The target is an HTH iclR-type domain-containing protein from Halobacteria, possibly a single domain of it: MKDVERAILRLLADSELSLTPNNIAKNTGYSNGYIRRECNRLADLGALEKDAEGSNPFYTITEEGKTYLKGNIDSLESIR

The starting design is a minibinder of 84 residues: SYYYTLYLFIEAILLVKLLEKVLRNLKEEKEEAEEEIKKGNKEKEKALERIIENIIKTRARIKRAKKEEEEIEKEVIELKKENQ

Predicted complex (target, then binder):
Amino acid sequence: MKDVERAILRLLADSELSLTPNNIAKNTGYSNGYIRRECNRLADLGALEKDAEGSNPFYTITEEGKTYLKGNIDSLESIR
Amino acid sequence: SYYYTLYLFIEAILLVKLLEKVLRNLKEEKEEAEEEIKKGNKEKEKALERIIENIIKTRARIKRAKKEEEEIEKEVIELKKENQ
């Protein structure tokens, strides 16, 4: 698990919120562009749910994402 | 054990700090969306509604997290007495 993935997943799991990439970036210290790409990738892998509303989507952690964060699955590839 | 409970207390403090930072960032997003709406960008009105909902949820989450922090703190104090 990459450090950025852990930061995104922990923030969303602990906060229990749906957040935009901008808010996630400000809270994790990663760039907005990096967070946008990683959130999209995590959503494609099923770890996040993307609630798209134009160009600024909200992301929520899924049960699969929580399981990945806990280390019960070695990689998100096993979820595919 | 005392040290495990102390660990949980530290994590509770860090969670409250995290949530307060999330709230601060949401308030900034709210101001930015309000400014865009003033400029005529009415497409931001739905984003503003979502931001306000998240502010309300974050305040409630902070309240729960602070209550949990206080309860764990009490357990730390009680366990410290037992270790003396």

The site includes a target stretch from L11 to N27, where two helical segments flank a loop, and a patch from D51 to F58. The binder's first helix lays L15, L18 and L19 against target D14, L11 and S15, then makes polar contacts with target T20, N23, K26 and N27. Its second helix follows the target loop at E16 to S18 and reaches target D51 and F58. All structures and outcomes here are computed rather than measured, with binding judged from the predicted interfaces.

Judge the V22Q variant: does binding to the target drop?

Yes, it is predicted to drop. Binder V22, in the first helix, hydrogen-bonds through its backbone to target N27. The glutamine variant cannot be placed reliably on the target, so its contacts are unknown, though a longer side chain may fit poorly here. The starting design remains the current lead.

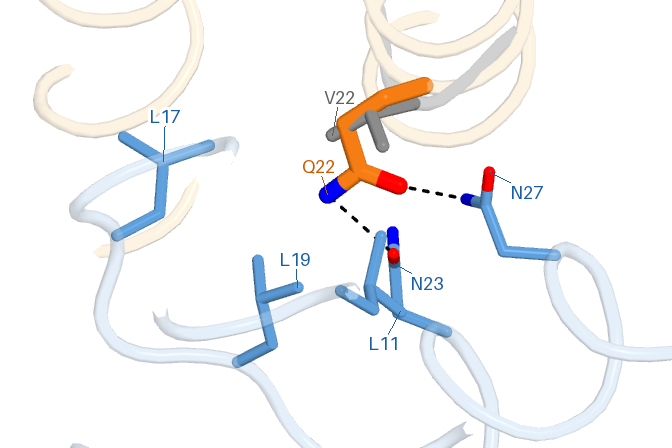
Binder V22Q near target L11, L17, L19, N23 and N27, with the old side chain gray, the new one orange and target residues blue. Each close-up shows one of several predicted models, with close polar atoms joined by dashes; some don't hold up in repeat predictions, and the text doesn't count them.

Does K44M leave binding unchanged?

No, predicted binding goes up. The lysine, in the second helix, has no lasting target contact, while methionine grazes target N56. Elsewhere, binder E29 and R50 gain hydrogen bonds to target N23 and S18, and binder N54 settles against target L17. The benefit may come from better overall seating more than from methionine's own light contact. K44M is carried forward.

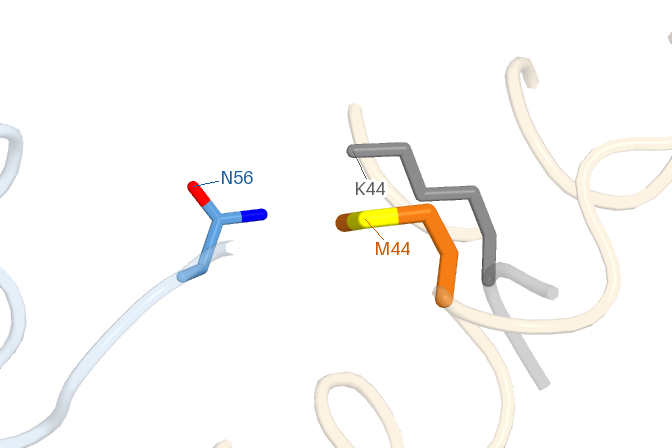
Binder K44M beside target N56.

Does binding get worse or better with T5A and R50H together?

Much worse, the prediction says. Binder position 5 has no steady contact with either side chain. Binder R50, in the second helix, forms a salt bridge with target D51, hydrogen-bonds to target S18 and rests on target F58. Histidine, shorter and mostly uncharged, keeps only the F58 contact. That makes R50H the likelier cause, although this step does not separate the two. Neither is kept.

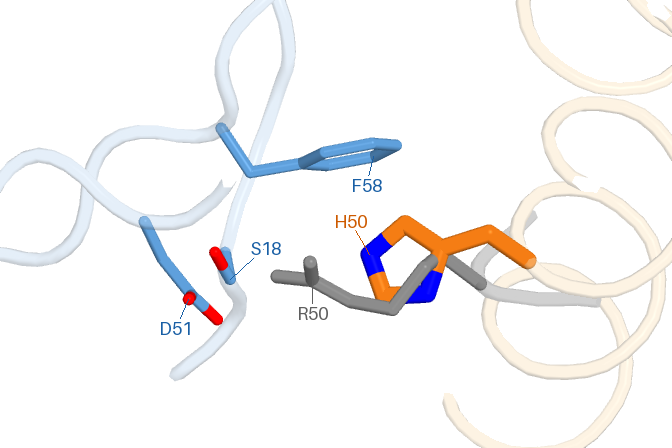
Binder R50H with target S18, D51 and F58.

What would you expect if E29Q were applied to the current lead?

Expect much weaker binding. Binder E29, in the first helix, hydrogen-bonds to target T20 and N23, whereas glutamine only brushes those residues and target N22. The salt bridge from binder E32 to target K26 also disappears. Glutamine is nearly the same size as glutamate, which suggests that the charged carboxylate matters. E29 stays.

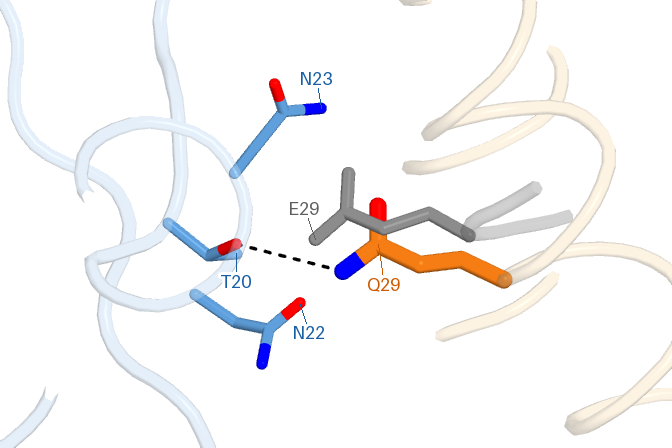
Binder E29Q with target T20, N22 and N23.

Judge the variant with R50M and T58Y: does binding drop?

Yes, modelled binding drops. Methionine still lies against target F58 but cannot make arginine's bonds to target S18 and D51. Further along the second helix, threonine only skims target L17, while tyrosine contacts target S15, L17 and L19 and hydrogen-bonds to S15 and the S18 backbone. Binder K21 and N25 lose their hydrogen bonds to target N27. The added contacts apparently fail to offset the losses, and both substitutions are dropped.

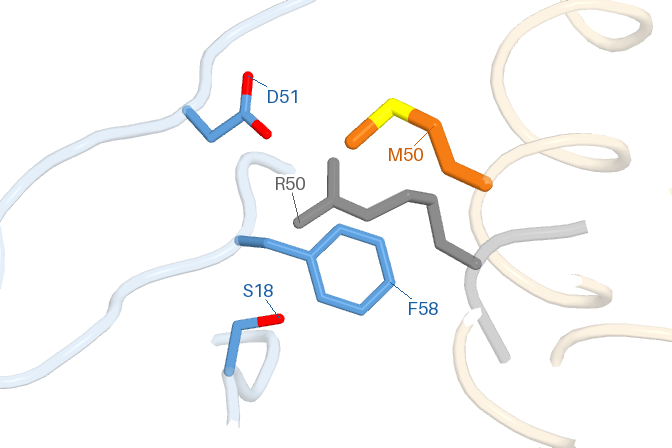
Binder R50M with target S18, D51 and F58.

Do L15Q and L19F leave binding unchanged?

No, computed binding goes down. In the first helix, glutamine at 15 loosens leucine's contact with target D14, while phenylalanine at 19 keeps target S15 and extends to D14. New hydrogen bonds appear elsewhere, but binder E29 and R61 lose packing against target N23 and E16. These mixed changes do not single out a cause. The current lead stands.

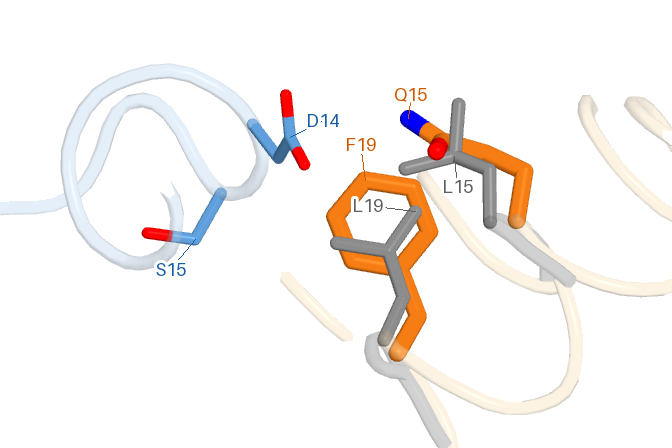
Binder L19F and L15Q with target D14 and S15.

Can you tell whether binding gets worse or better with L19I and V22L?

It is predicted to get far worse. Isoleucine at binder position 19 loses leucine's contact with target S15. At binder position 22, valine's light contacts give way to firmer ones between leucine and target L11, L19 and N27, yet binder K21 and N25 lose their hydrogen bonds to N27. Even swaps among hydrophobic residues may shift a helix enough to disturb its polar contacts. Neither is kept.

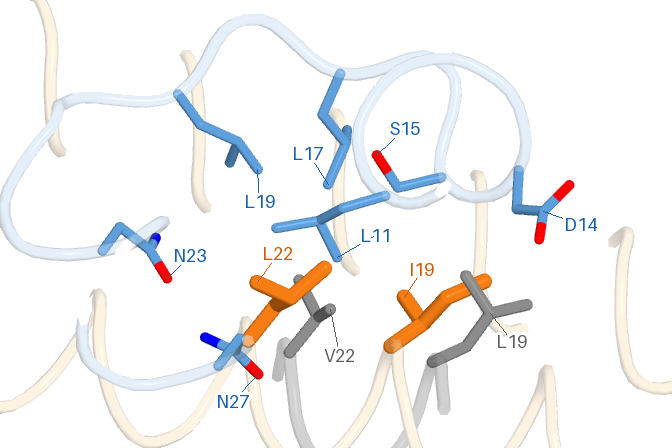
Binder V22L and L19I with target L11, D14, S15, L17, L19, N23 and N27.

What would you expect from R50H alone?

Expect far weaker binding. Histidine again keeps target F58 while losing the salt bridge to target D51 and the hydrogen bond to target S18. This step shows that R50H is damaging without T5A. Together with the methionine variant, it suggests that the position needs arginine's reach and charge as well as packing. R50 stays.

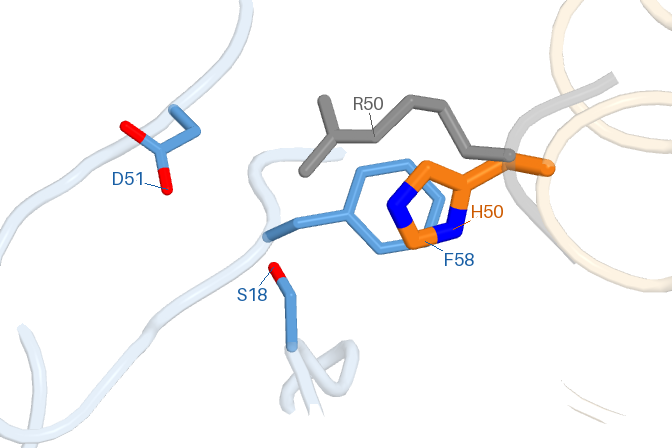
Binder R50H beside target S18, D51 and F58.

Judge the E49A variant: does binding drop?

No, predicted binding holds about steady. Although binder position 49 adjoins R50, neither glutamate nor alanine makes a lasting target contact there, a reminder that neighbours in a helix point in different directions. Binder N25 gains packing against target N27 without evident benefit. The substitution is not adopted.

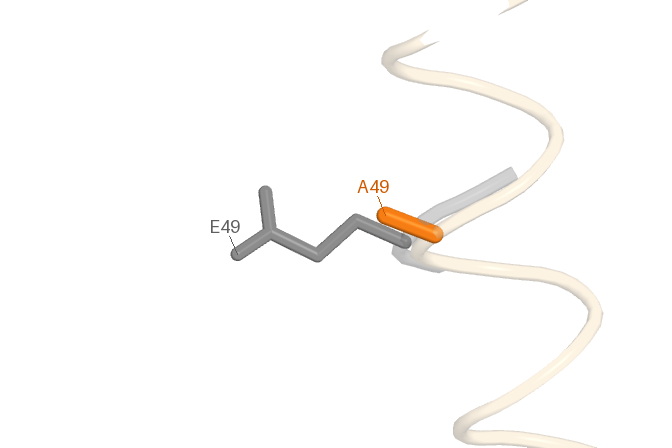
Binder E49A, with no target residue close enough to be drawn.

Do L15H and N54E leave binding unchanged?

No, modelled binding falls sharply. Histidine at binder position 15 retains only a faint contact with target D14. Binder N54, in the second helix, sits against target L17 and hydrogen-bonds to the backbone of target S18. Glutamate gives up both and meets target F58 instead, perhaps because it is longer and lacks the amide's hydrogen-bond donor. Binder K21 and N25 also lose their bonds to target N27. Either substitution could contribute, and both are discarded.

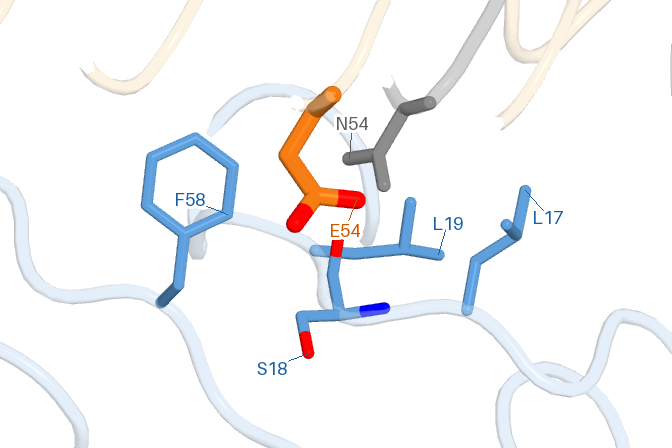
Binder N54E with target L17, S18, L19 and F58.

Does binding get worse or better with E28I and E78R?

Better, according to the prediction. In the first helix, isoleucine replaces glutamate's salt bridge to target K26 with a glancing contact. Binder position 78, in the second helix, has no steady contact before or after. Binder N25 gains packing against target N27, and binder E32 and E43 gain hydrogen bonds to target N22 and S55. Exposed salt bridges often contribute little, which may be why this one can be spared, but neither substitution can be credited alone. Both join the current lead.

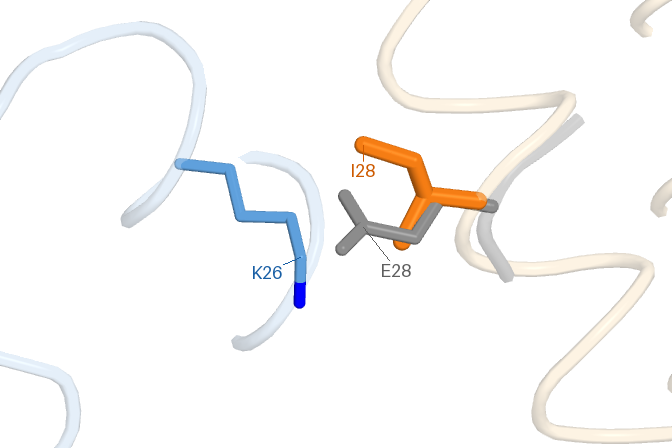
Binder E28I beside target K26.

What would you expect if T58S were applied?

Expect much weaker binding. Binder T58 only grazes target L17, yet the serine variant has no dependable placement on the target. Serine lacks just one methyl group of threonine, and the contacts do not explain so large a loss. T58 stays.

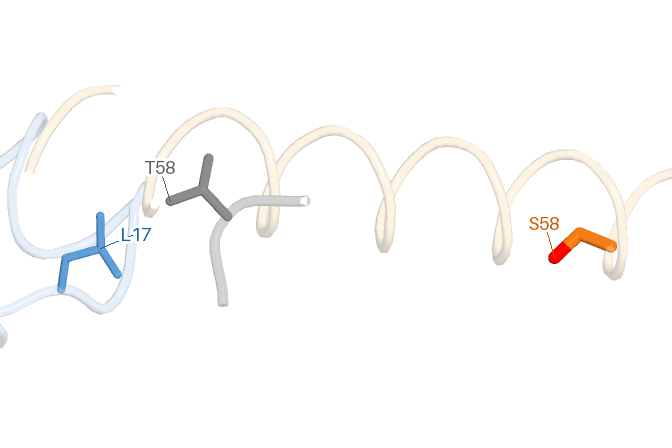
Binder T58S near target L17, with the variant laid onto the earlier design's pose.

Judge the K39N variant: does binding drop?

No, computed binding stays about the same. Neither lysine nor asparagine at this first-helix position engages the target steadily, so the lost charge probably matters little to the interface. The current lead keeps K39.

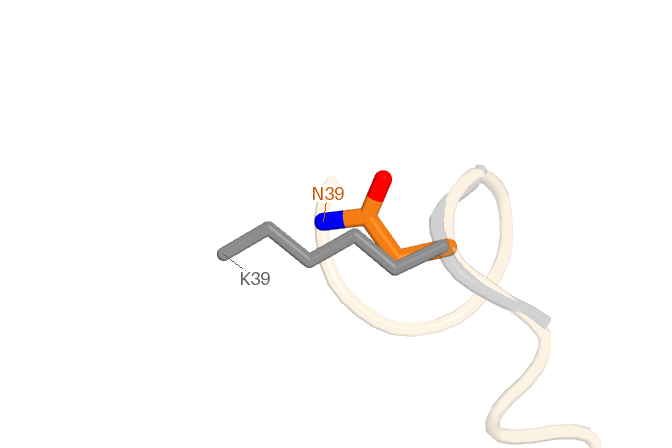
Binder K39N, with no target residue near enough to be drawn.

Does V22L by itself leave binding unchanged?

No, predicted binding goes down. Valine lightly touches target L11, L17 and N27, while leucine presses against target L19 and N27 and adds a backbone hydrogen bond to N27. However, binder L18 loses its packing against target D14, and binder E32 and E43 lose their bonds to target N22 and S55. As with glutamine, a larger side chain here may unsettle the wider interface. V22 stays.

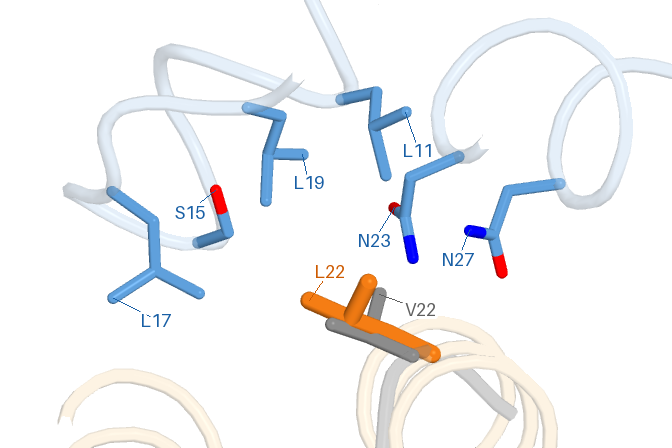
Binder V22L with target L11, S15, L17, L19, N23 and N27.

Can you tell whether binding gets worse or better with E29Q and R59K?

Worse, as modelled. This time glutamine keeps the hydrogen bonds to target T20 and N23, but binder E32 loses its bond to target N22. Binder position 59, in the second helix, has no steady contact either way. R59K cannot be excluded as a cause, but both E29Q variants cost E32 a contact, suggesting that glutamate helps seat this stretch of helix. Neither substitution is kept.

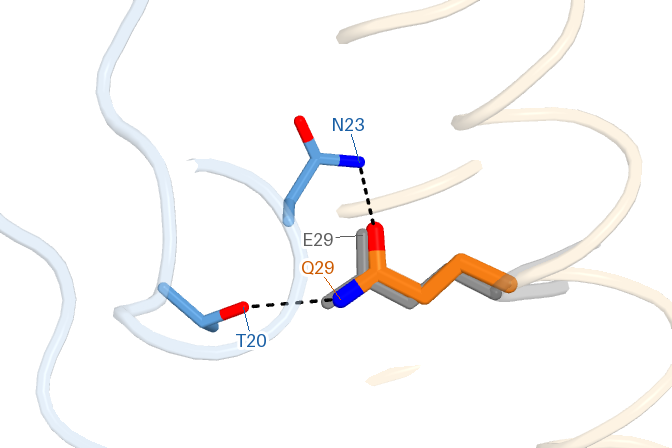
Binder E29Q with target T20 and N23.

What would you expect from A47V together with R64E?

Expect stronger binding. Both lie in the second helix. Alanine at 47 only just reaches target F58, while valine fits against both F58 and target N56. Arginine at 64 has a slight contact with target E16 that glutamate lacks, and binder K46 loses its packing against target E53. More hydrophobic contact beside the aromatic ring is a plausible reason for the gain, though the step does not isolate it. Both are kept.

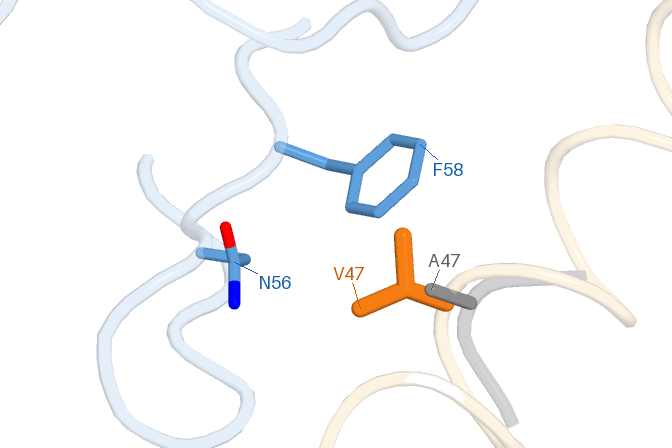
Binder A47V with target N56 and F58.

The best design overall carries E28I, K44M, A47V, R64E and E78R. It is predicted to bind far better than the start, with a confidently modelled interface.

Its sequence is: SYYYTLYLFIEAILLVKLLEKVLRNLKIEKEEAEEEIKKGNKEMEKVLERIIENIIKTRARIKEAKKEEEEIEKEVIRLKKENQ

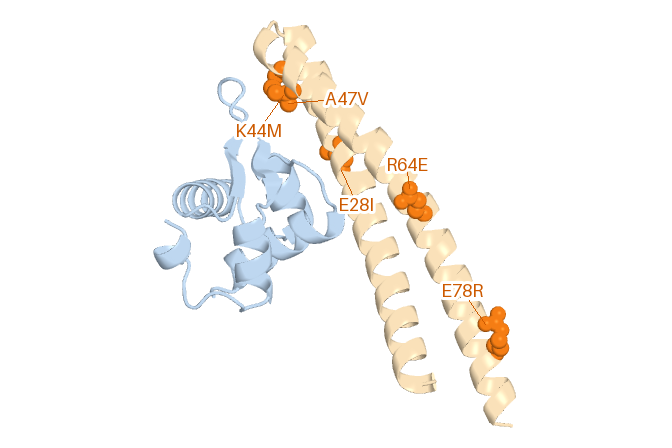
The final complex, with the target pale blue, the binder pale orange and side chains that differ from the start as orange spheres.

So what does this target want from a binder?

The predictions favor two charged anchors on the binder: arginine at 50, reaching target S18, D51 and F58, and glutamate at 29, bonding to target T20 and N23. Binder N54, K57 and R61 line the target stretch from D14 to S18, while binder K21, N25 and E32 engage target N22, K26 and N27. Among the binder's other positions, the predictions favor keeping leucines at 15, 18 and 19, compact valine at 22 and threonine at 58. They also favor methionine at 44 and, with evidence only from paired substitutions, isoleucine at 28 and valine at 47.

They argue against neutralizing either anchor, enlarging binder position 22 or trimming 58 to serine. Polar residues at binder position 15, replacements at 19 and glutamate at 54 also appear only in losing pairs. Extra contacts at one position are a poor guide, since several variants gain them while losing others across the interface.